# Nanobody mutations at the surface of a Paenibacillaceae transposase

The target was a transposase from Paenibacillaceae, possibly a single domain of it.

Target sequence: MYIQYTMDQLYLPMDLEDDIPPHHLVRVVNDAVNRLDDKIFAAAYPGGGRDSYHPKMLTKVIIYAYTQRIYSSRQIAKAVRENVMFMWIAGRQRPDFRTLNRFRSERIKDVLETIFTGVLQFLAKARALLRRWH

Starting nanobody, numbered sequentially rather than by an antibody scheme: QVQLVESGGGLVQPGGSLRLSCAASRSLSSIIEAGWYRQAPGKERESVASHEWNGIIDYADSVKGRFTISRDNAKNTVYLQMNSLKPEDTAVYYCTTDYYDDEEESWGQGTQVTVSS

The two are predicted to dock like this:
């Protein structure tokens, strides 16, 4: 008996967590950004009367994209809609390219390099620890 | 609102080249993004190329390797060099700009590009 499958109607998982390997880089990026001082993100949003995406989430999406060598706002927005790792780290939010581009240029442009460097240093330390165990 | 004037469109044979220009009425120094869209008859408008404030460029897959976006901040002008043109590239081409203090993108009136033998 073969394992059955269908293309007629696919049931999408309600929790993307099940599709994310426990040691995947996307989880490392999520953890690294969560450790940043919230004051970095508070300065990115000076306040206002309309709905905004959480600056921490937008930062996670951008930093993860950079680890994947995806740099343009249009390609990042595409990844958020098509890639389960991006969907997970974005909390299923779907920022468009204009939102991503404005966030980088207006809100966190001065701190983005510092954040990315810190994430890379965190990743290098994690890999060194894993090497010692093997 | 920024005024955008496209030029350089026209009729060209397959395999030919055209260079589109877009003169902006406002300095490009405060721009977040400049880009080119196109709309063929009966089709939706699609992004062709974009040039972000940080120098990052994005192309539609259908034009990669054939089209080059650039800008000249001294002339407040955005360019689209189109090489190896195909009949499928026939469309009205629109220049767009987005400045950090804009609520929405600005659009030019468009320039017709026709690729036909």
């Amino acid at each position: 008996m073969y394992i059955q499958y269908t293309m007629d109607q696919l049931y999408l998982p309600m929790d993307l967590e099940d599709d994310i390997p426990p040691h995947h880089l996307v989880r490392v990026v999520n953890d690294a950004v969560n450790r940043l001082d919230d004051k970095i993100f508070a300065a990115a949003y000076p306040g206002g009367g309309r709905d905004s995406y959480h600056p921490k989430m937008l930062t996670k999406v951008i930093i993860y994209a950079y680890t994947q060598r995806i740099y343009s706002s249009r390609q990042i927005a595409k990844a958020v809609r098509e890639n389960v790792m991006f969907m997970w780290i974005a909390g299923r939010q779907r920022p468009d390219f204009r939102t991503l581009n404005r966030f980088r240029s207006e809100r966190i442009k001065d701190v983005l390099e510092t954040i990315f460097t810190g994430v890379l240093q965190f990743l290098a330390k994690a890999r060194a620890l894993l090497r010692r165990w093997h | 609102q920024v005024q955008l004037v496209e030029s350089g469109g026209g009729l060209v044979q397959p395999g030919g080249s055209l260079r589109l220009s877009c003169a902006a009425s406002r300095s490009l120094s405060s721009i977040i993004e400049a880009g080119w869209y196109r709309q063929a008859p009966g089709k939706e408008r699609e992004s062709v190329a974009s040039h972000e404030w940080n120098g990052i460029i994005d192309y539609a897959d259908s034009v990669k390797g054939r089209f080059t976006i650039s800008r000249d901040n001294a002339k407040n002008t955005v360019y689209l060099q189109m090489n190896s043109l195909k009949p499928e590239d026939t469309a009205v081409y629109y220049c767009t700009t987005d400045y950090y203090d804009d609520e929405e993108e600005s659009w030019g009136q468009g320039t017709q590009v026709t690729v036909s033998s």

Nothing was measured: all structures and effects on binding here are computed predictions.

## CDR1 and CDR3 at the Arg98–Arg102 helix

The first mutant changed Ile32 to Leu in CDR1 and Glu105 to Ile in CDR3. Ile32 had packed against target Asn101, Arg102 and Glu106, with a backbone hydrogen bond to Asn101, while Glu105 only grazed target Phe97 and Arg98. The mutant outperformed the starting design in silico and became the template for further mutations. Leu32 rested on Arg102, and Ile105 packed against Phe97 and Arg98. A hydrophobic side chain may suit that aromatic ring and the arginine's aliphatic stem, though either mutation could have supplied the gain.

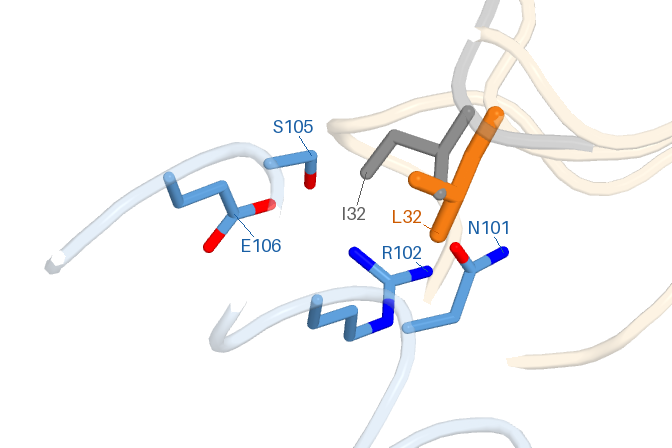
Ile32 to Leu near target Asn101, Arg102 and Glu106, with the old side chain gray, the new one orange and target residues blue. Only one of the repeated predictions is pictured each time, with dashes for its possible hydrogen bonds; the text counts only contacts that most of the models share.

The next mutant combined Tyr99 to Arg, Tyr100 to Phe, Asp102 to Gly and Glu104 to His in CDR3. The first three residues had hydrogen-bonded through their backbones to target Arg102, and Asp102 also to Arg98, which Glu104 brushed. Predicted binding was greatly reduced. The bonds to Arg102 survived, but Gly102 lost the one to Arg98 and Ile105 left target Phe97. Removing acids and adding an arginine probably made the loop a poorer match for this basic helix.

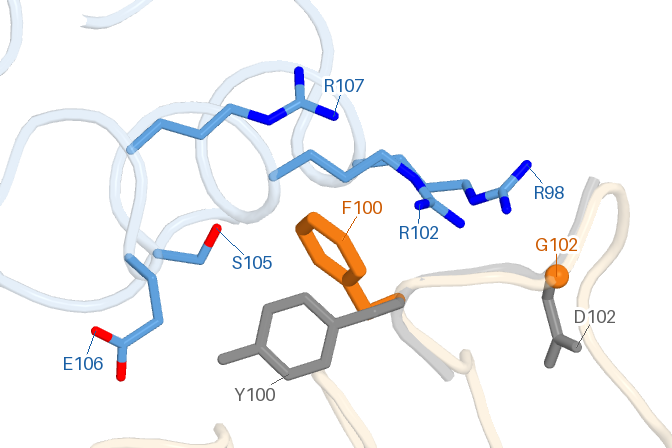
Tyr100 to Phe and Asp102 to Gly, with target Arg98, Arg102 and Glu106.

## CDR2 at the Tyr71–Ser72 loop

Ile56 to Lys was paired with Asp58 to Ile. Ile56 had lain against target Tyr71 and Ser72, and Asp58 had hydrogen-bonded to target Ser72 and Gln75. This mutant underperformed badly in silico, and no reliable binding arrangement emerged. Isoleucine cannot make the side-chain hydrogen bonds of aspartate, and lysine brought positive charge toward an already basic surface, so either could have been responsible.

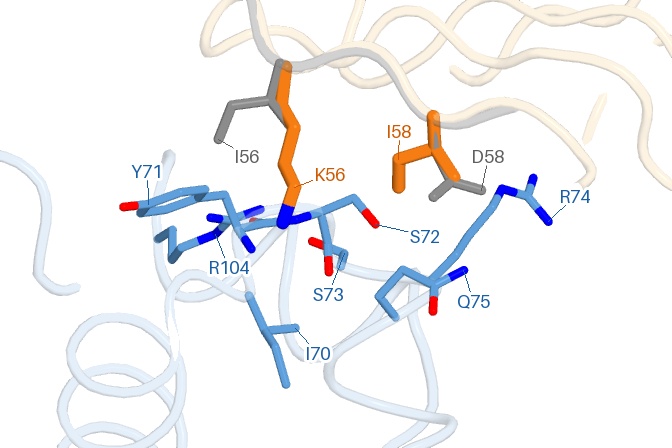
Ile56 to Lys and Asp58 to Ile overlaid on the template's pose, with target Tyr71, Ser72, Arg74 and Gln75.

## The edges of the site, near Glu106 and Arg104

Tyr100 to Lys was tested alone, at a CDR3 position whose backbone hydrogen-bonded to target Arg102. The mutant was predicted to bind more tightly and became the template. Lys100 kept the backbone bond and also lay against target Glu106. Charge pairing is the likely explanation, since Glu106 offers an acidic spot beside the target's arginines.

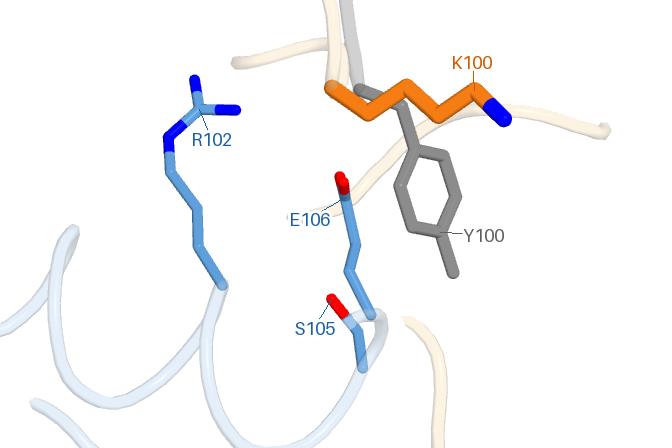
Tyr100 to Lys, with target Arg102, Ser105 and Glu106.

Another single mutation, Asn54 to Leu, altered a CDR2 residue that had only brushed target Arg104. Predicted binding was reduced, so Asn54 stayed. Leu54 made no lasting contact with the target. The contacts explain little here, although asparagine may suit an exposed turn better than leucine does.

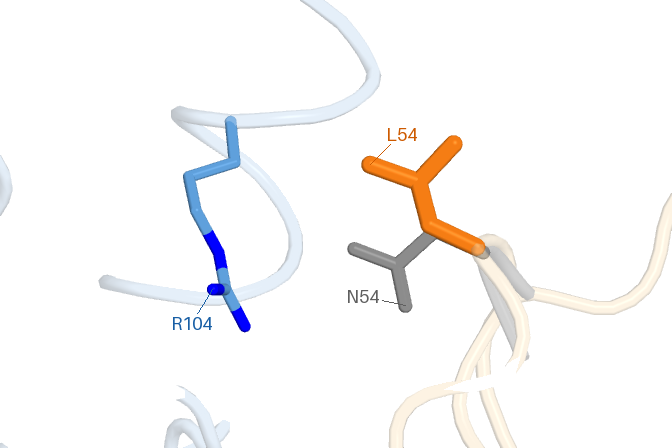
Asn54 to Leu, with target Arg104.

## Acidic residues facing the target's arginines

Glu33 to Arg in CDR1 came with Asp58 to Glu in CDR2. Glu33 had formed a salt bridge with target Arg74 and packed against Phe97, while Asp58 bonded to target Ser72 and Gln75. The pair was predicted to bind far more weakly, and its placement on the target was uncertain. Repulsion between the new Arg33 and target Arg74 is a plausible cause, but the longer Glu58 may also have fitted poorly.

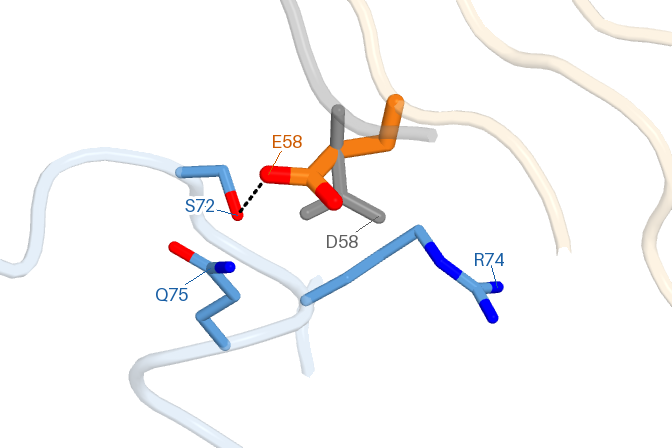
Asp58 to Glu, with target Ser72, Arg74 and Gln75.

Next came Ser50 to Lys in CDR2 and Asp98 to Ala in CDR3. Ser50 had sat at the fringe of target Arg74, and Asp98 had made salt bridges to target Arg98 and Arg102. Predicted binding fell sharply, leaving no trustworthy model of the complex. Both mutations probably worked against the local charge: one put a bulky cation near Arg74, and the other removed the acid that paired with the helix arginines.

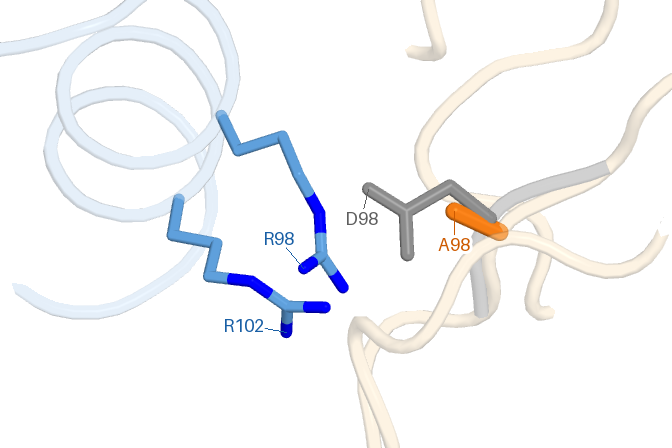
Asp98 to Ala overlaid on the template's pose, with target Arg98 and Arg102.

Glu52 to Tyr in CDR2 was combined with Glu103 to Trp in CDR3. Glu52 had hydrogen-bonded to the side chain and backbone of target Ser73 and formed a salt bridge with Arg104. Glu103 had bonded through its backbone to target Arg98. The mutant underperformed the template by a wide margin in silico and had no well-defined docking position. Tyrosine likely could not replace a carboxylate in that polar network, though the bulk of Trp103 may have contributed.

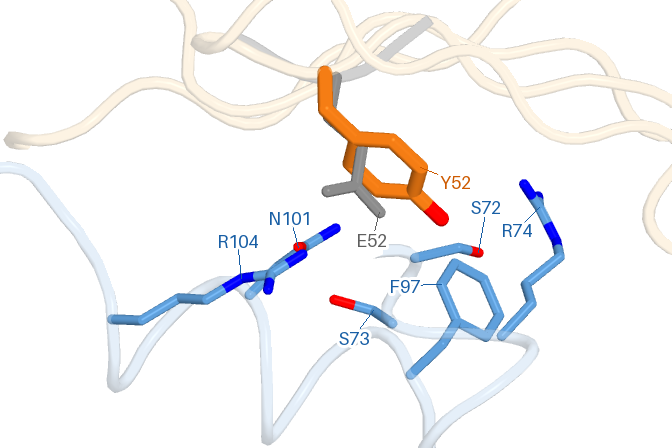
Glu52 to Tyr, with target Ser73, Arg74, Asn101 and Arg104.

## CDR2 across the target's loop and helix

One mutant carried Ile31 to Val in CDR1, plus Trp53 to Phe, Ile56 to Tyr and Asp58 to Asn in CDR2. Ile31 had no persistent target contact. Trp53 had hydrogen-bonded to target Asn101 and packed against Arg104, Ser105 and Lys109. Ile56 lay on target Tyr71 and Ser72, and Asp58 bonded to Ser72 and Gln75. Predicted binding improved, and all four mutations passed into the template.

Val31 stayed clear of the target, Phe53 packed against Asn101, Arg104 and Ser105, and Tyr56 covered Tyr71 and Ser72. Asn58 kept the bond to Ser72 and leaned on Arg74. Nearby, the nanobody's Ser50 gained a hydrogen bond to Arg74, while Leu32 and Glu52 each traded a hydrogen bond for packing. Aromatic contact with Tyr71 or a closer fit around Arg74 may have helped, but no mutation could be credited individually.

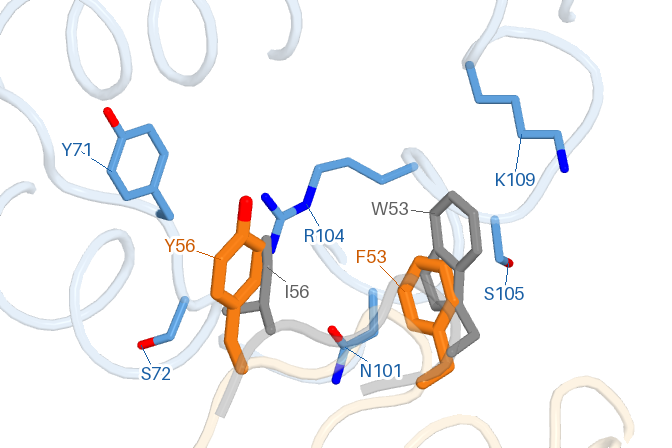
Trp53 to Phe and Ile56 to Tyr, with target Tyr71, Ser72, Asn101, Arg104 and Ser105.

## Positions flanking the central contacts

Lys100 to Tyr was tried with Ile105 to Pro. In this template, Lys100 had a salt bridge to target Glu106 as well as its backbone bond to Arg102, and Ile105 packed against target Arg98. The mutant was predicted to bind more weakly. Tyr100 kept the backbone bond and packed against Arg102 and Glu106, and Pro105 still touched Arg98. However, the salt bridge to Glu106 was gone, as was the one from the nanobody's Asp98 to Arg102. This agreed with the earlier preference for lysine at 100, although proline may also have distorted the loop.

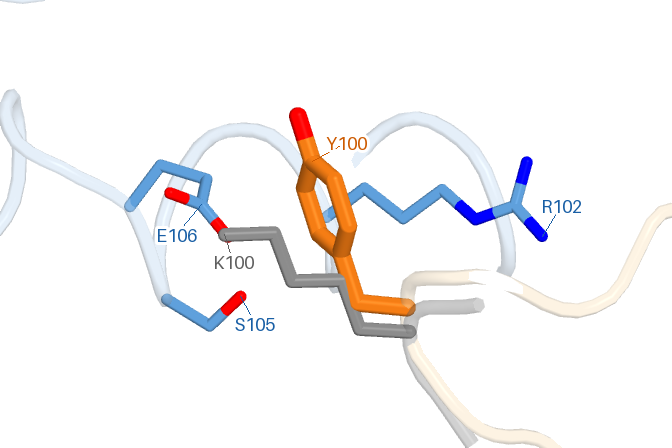
Lys100 to Tyr, with target Arg102, Ser105 and Glu106.

Tyr56 to Phe and Ile105 to Glu changed residues that had packed against target Tyr71 and Ser72, and against target Arg98, respectively. The combination underperformed in silico. Both replacements touched the same partners as before, so the contacts did not explain the drop. The hydroxyl at 56, the hydrophobic side chain at 105, or both may have mattered.

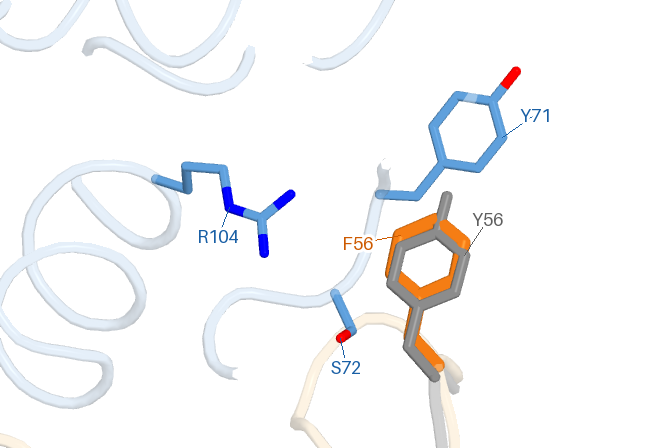
Tyr56 to Phe, with target Tyr71, Ser72 and Arg104.

## The Ser73–Arg104 patch and the CDR3 backbone

Glu52 to Arg, Tyr56 to Asn, Asp98 to Tyr and Tyr99 to Phe were made together. Glu52 had bonded to the backbone of target Ser73 and Arg74 and paired with Arg104, while Tyr56 covered target Tyr71 and Ser72. Asp98 bridged target Arg98 and Arg102, and the Tyr99 backbone bonded to Arg102. Binding was predicted to be much weaker, with no dependable pose. Losing both acids was a likely cause, particularly as Arg52 would face the target's Arg104.

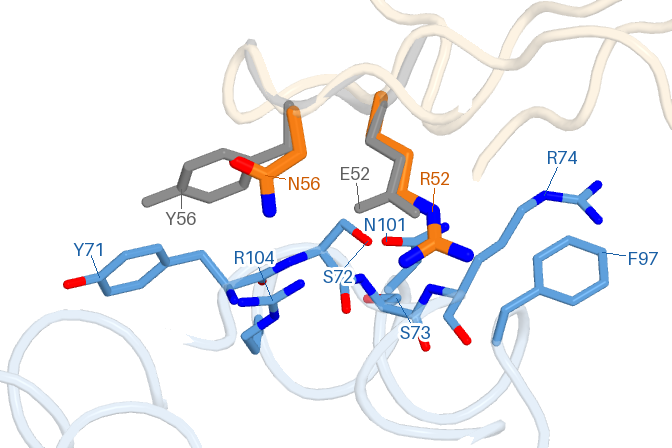
Glu52 to Arg and Tyr56 to Asn overlaid on the template's pose, with target Tyr71, Ser73, Arg74 and Arg104.

Asp102 to Glu lengthened a CDR3 residue whose backbone hydrogen-bonded to target Arg98 and Arg102. Predicted binding was essentially unchanged, and the template kept Asp102. Glu102 made the same bonds, which suggested that side-chain length mattered little when backbone contacts and charge were preserved.

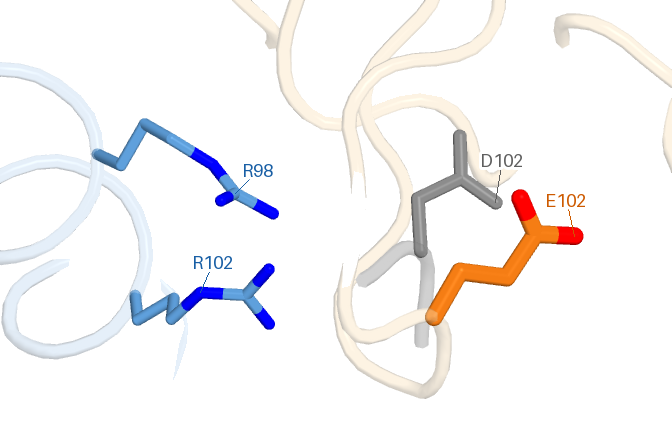
Asp102 to Glu, with target Arg98 and Arg102.

Another mutant brought together Leu32 to Arg, Glu52 to Asp, Phe53 to Asn and Tyr99 to Val. Leu32 had packed against target Asn101 and Arg102, and Phe53 against Asn101, Arg104 and Ser105. Glu52 linked the target's Ser73–Arg74 backbone with Arg104, and the Tyr99 backbone bonded to Arg102. In silico, it underperformed heavily and could not be placed reliably. Hydrophobic packing on the helix was probably lost, and Asp52, despite keeping the charge, may have been too short to reach its partners.

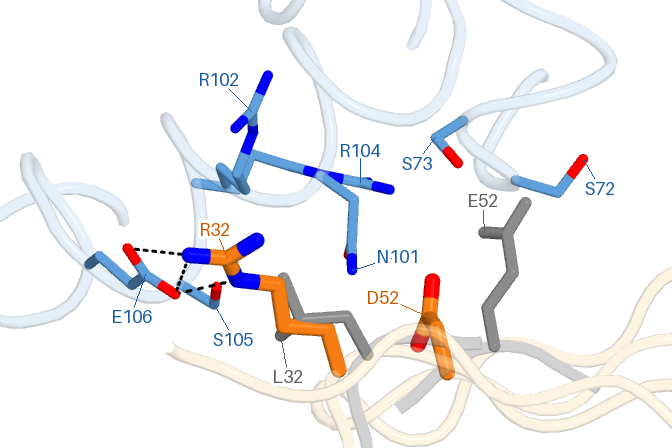
Glu52 to Asp and Leu32 to Arg, with target Ser73, Asn101, Arg102 and Arg104.

Tyr56 to Val, Asp98 to Gly, Tyr99 to Phe and Glu103 to Tyr formed the next set. Tyr56 had rested on target Tyr71 and Ser72. Asp98 had paired with target Arg98 and Arg102, which also took backbone bonds from Glu103 and Tyr99, respectively. Predicted binding was severely reduced, and the binding mode was unresolved. As with the other Asp98 replacements, lost salt bridges were a plausible but unisolated cause.

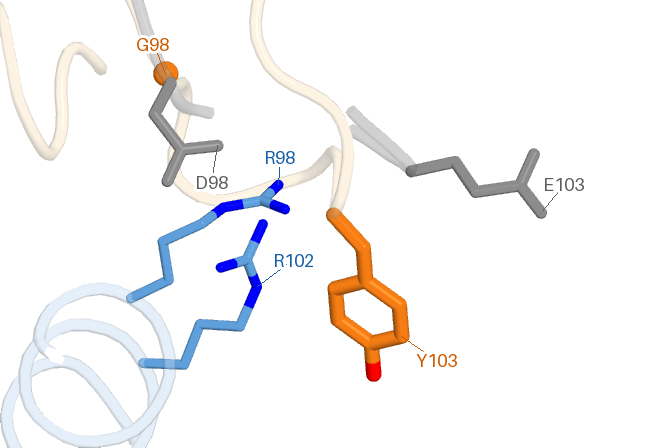
Glu103 to Tyr and Asp98 to Gly overlaid on the template's pose, with target Arg98 and Arg102.

## Contacts around Asn101, Ser72 and Arg98

Leu32 to Met was paired with Asn58 to Thr. Leu32 had packed against target Asn101 and Arg102, while Asn58 bonded to target Ser72 and touched Arg74. The mutant was predicted to bind more weakly. Both new residues reproduced those contacts, and the nanobody's Glu52 gained packing against Asn101, but its Asp98 lost the salt bridge to Arg102. A small shift in fit may therefore have been felt in CDR3.

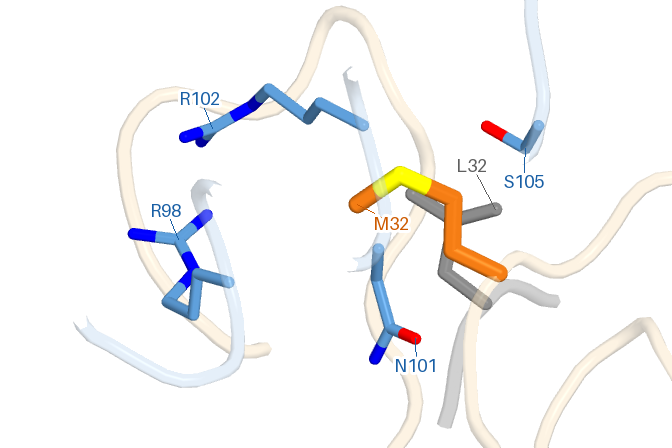
Leu32 to Met, with target Arg98, Asn101 and Arg102.

Glu104 to Tyr changed a CDR3 residue that only skimmed target Arg98. The mutant performed about as well as the template in silico and was not carried forward. Tyr104 made equally little contact, so this position probably lay too far out for its charge or size to matter much.

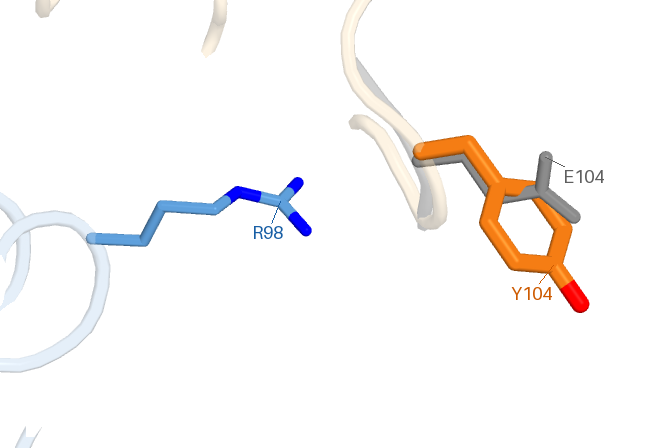
Glu104 to Tyr, with target Arg98.

## The complete interface

The best design was the template carrying Ile31 to Val, Ile32 to Leu, Trp53 to Phe, Ile56 to Tyr, Asp58 to Asn, Tyr100 to Lys and Glu105 to Ile. It far outperformed the starting nanobody in silico, with a confidently modelled interface.

Final sequence: QVQLVESGGGLVQPGGSLRLSCAASRSLSSVLEAGWYRQAPGKERESVASHEFNGYINYADSVKGRFTISRDNAKNTVYLQMNSLKPEDTAVYYCTTDYKDDEEISWGQGTQVTVSS

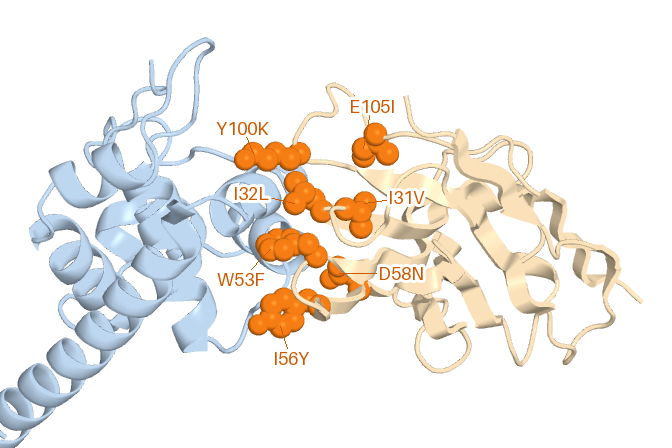
The final complex, with the target pale blue, the nanobody pale orange and side chains that differ from the start as orange spheres.

The predictions favored a binder that met the target's arginines with well-placed acids: Glu33 for target Arg74, Glu52 for Arg104 and the Ser73–Arg74 backbone, and Asp98 for Arg98 and Arg102. Every mutant that altered one of these fared far worse, though always with other mutations present. The nanobody's Ser50, Asn58 and framework Tyr37 supplied polar contacts around target Ser72 and Arg74, while its CDR3 backbone at 99, 100, 102 and 103 held Arg98 and Arg102.

Around that core, the favored design used aliphatic Leu32 and Ile105 and aromatic Phe53 against the target's helix, with Tyr56 against target Tyr71. Lysine at 100, opposite target Glu106, was the only gain traced to a single mutation. Position 102 accepted either acid, and 104 tolerated tyrosine. The predictions argued against removing or shortening the central acids, placing positive charge opposite the arginines, and putting leucine at 54.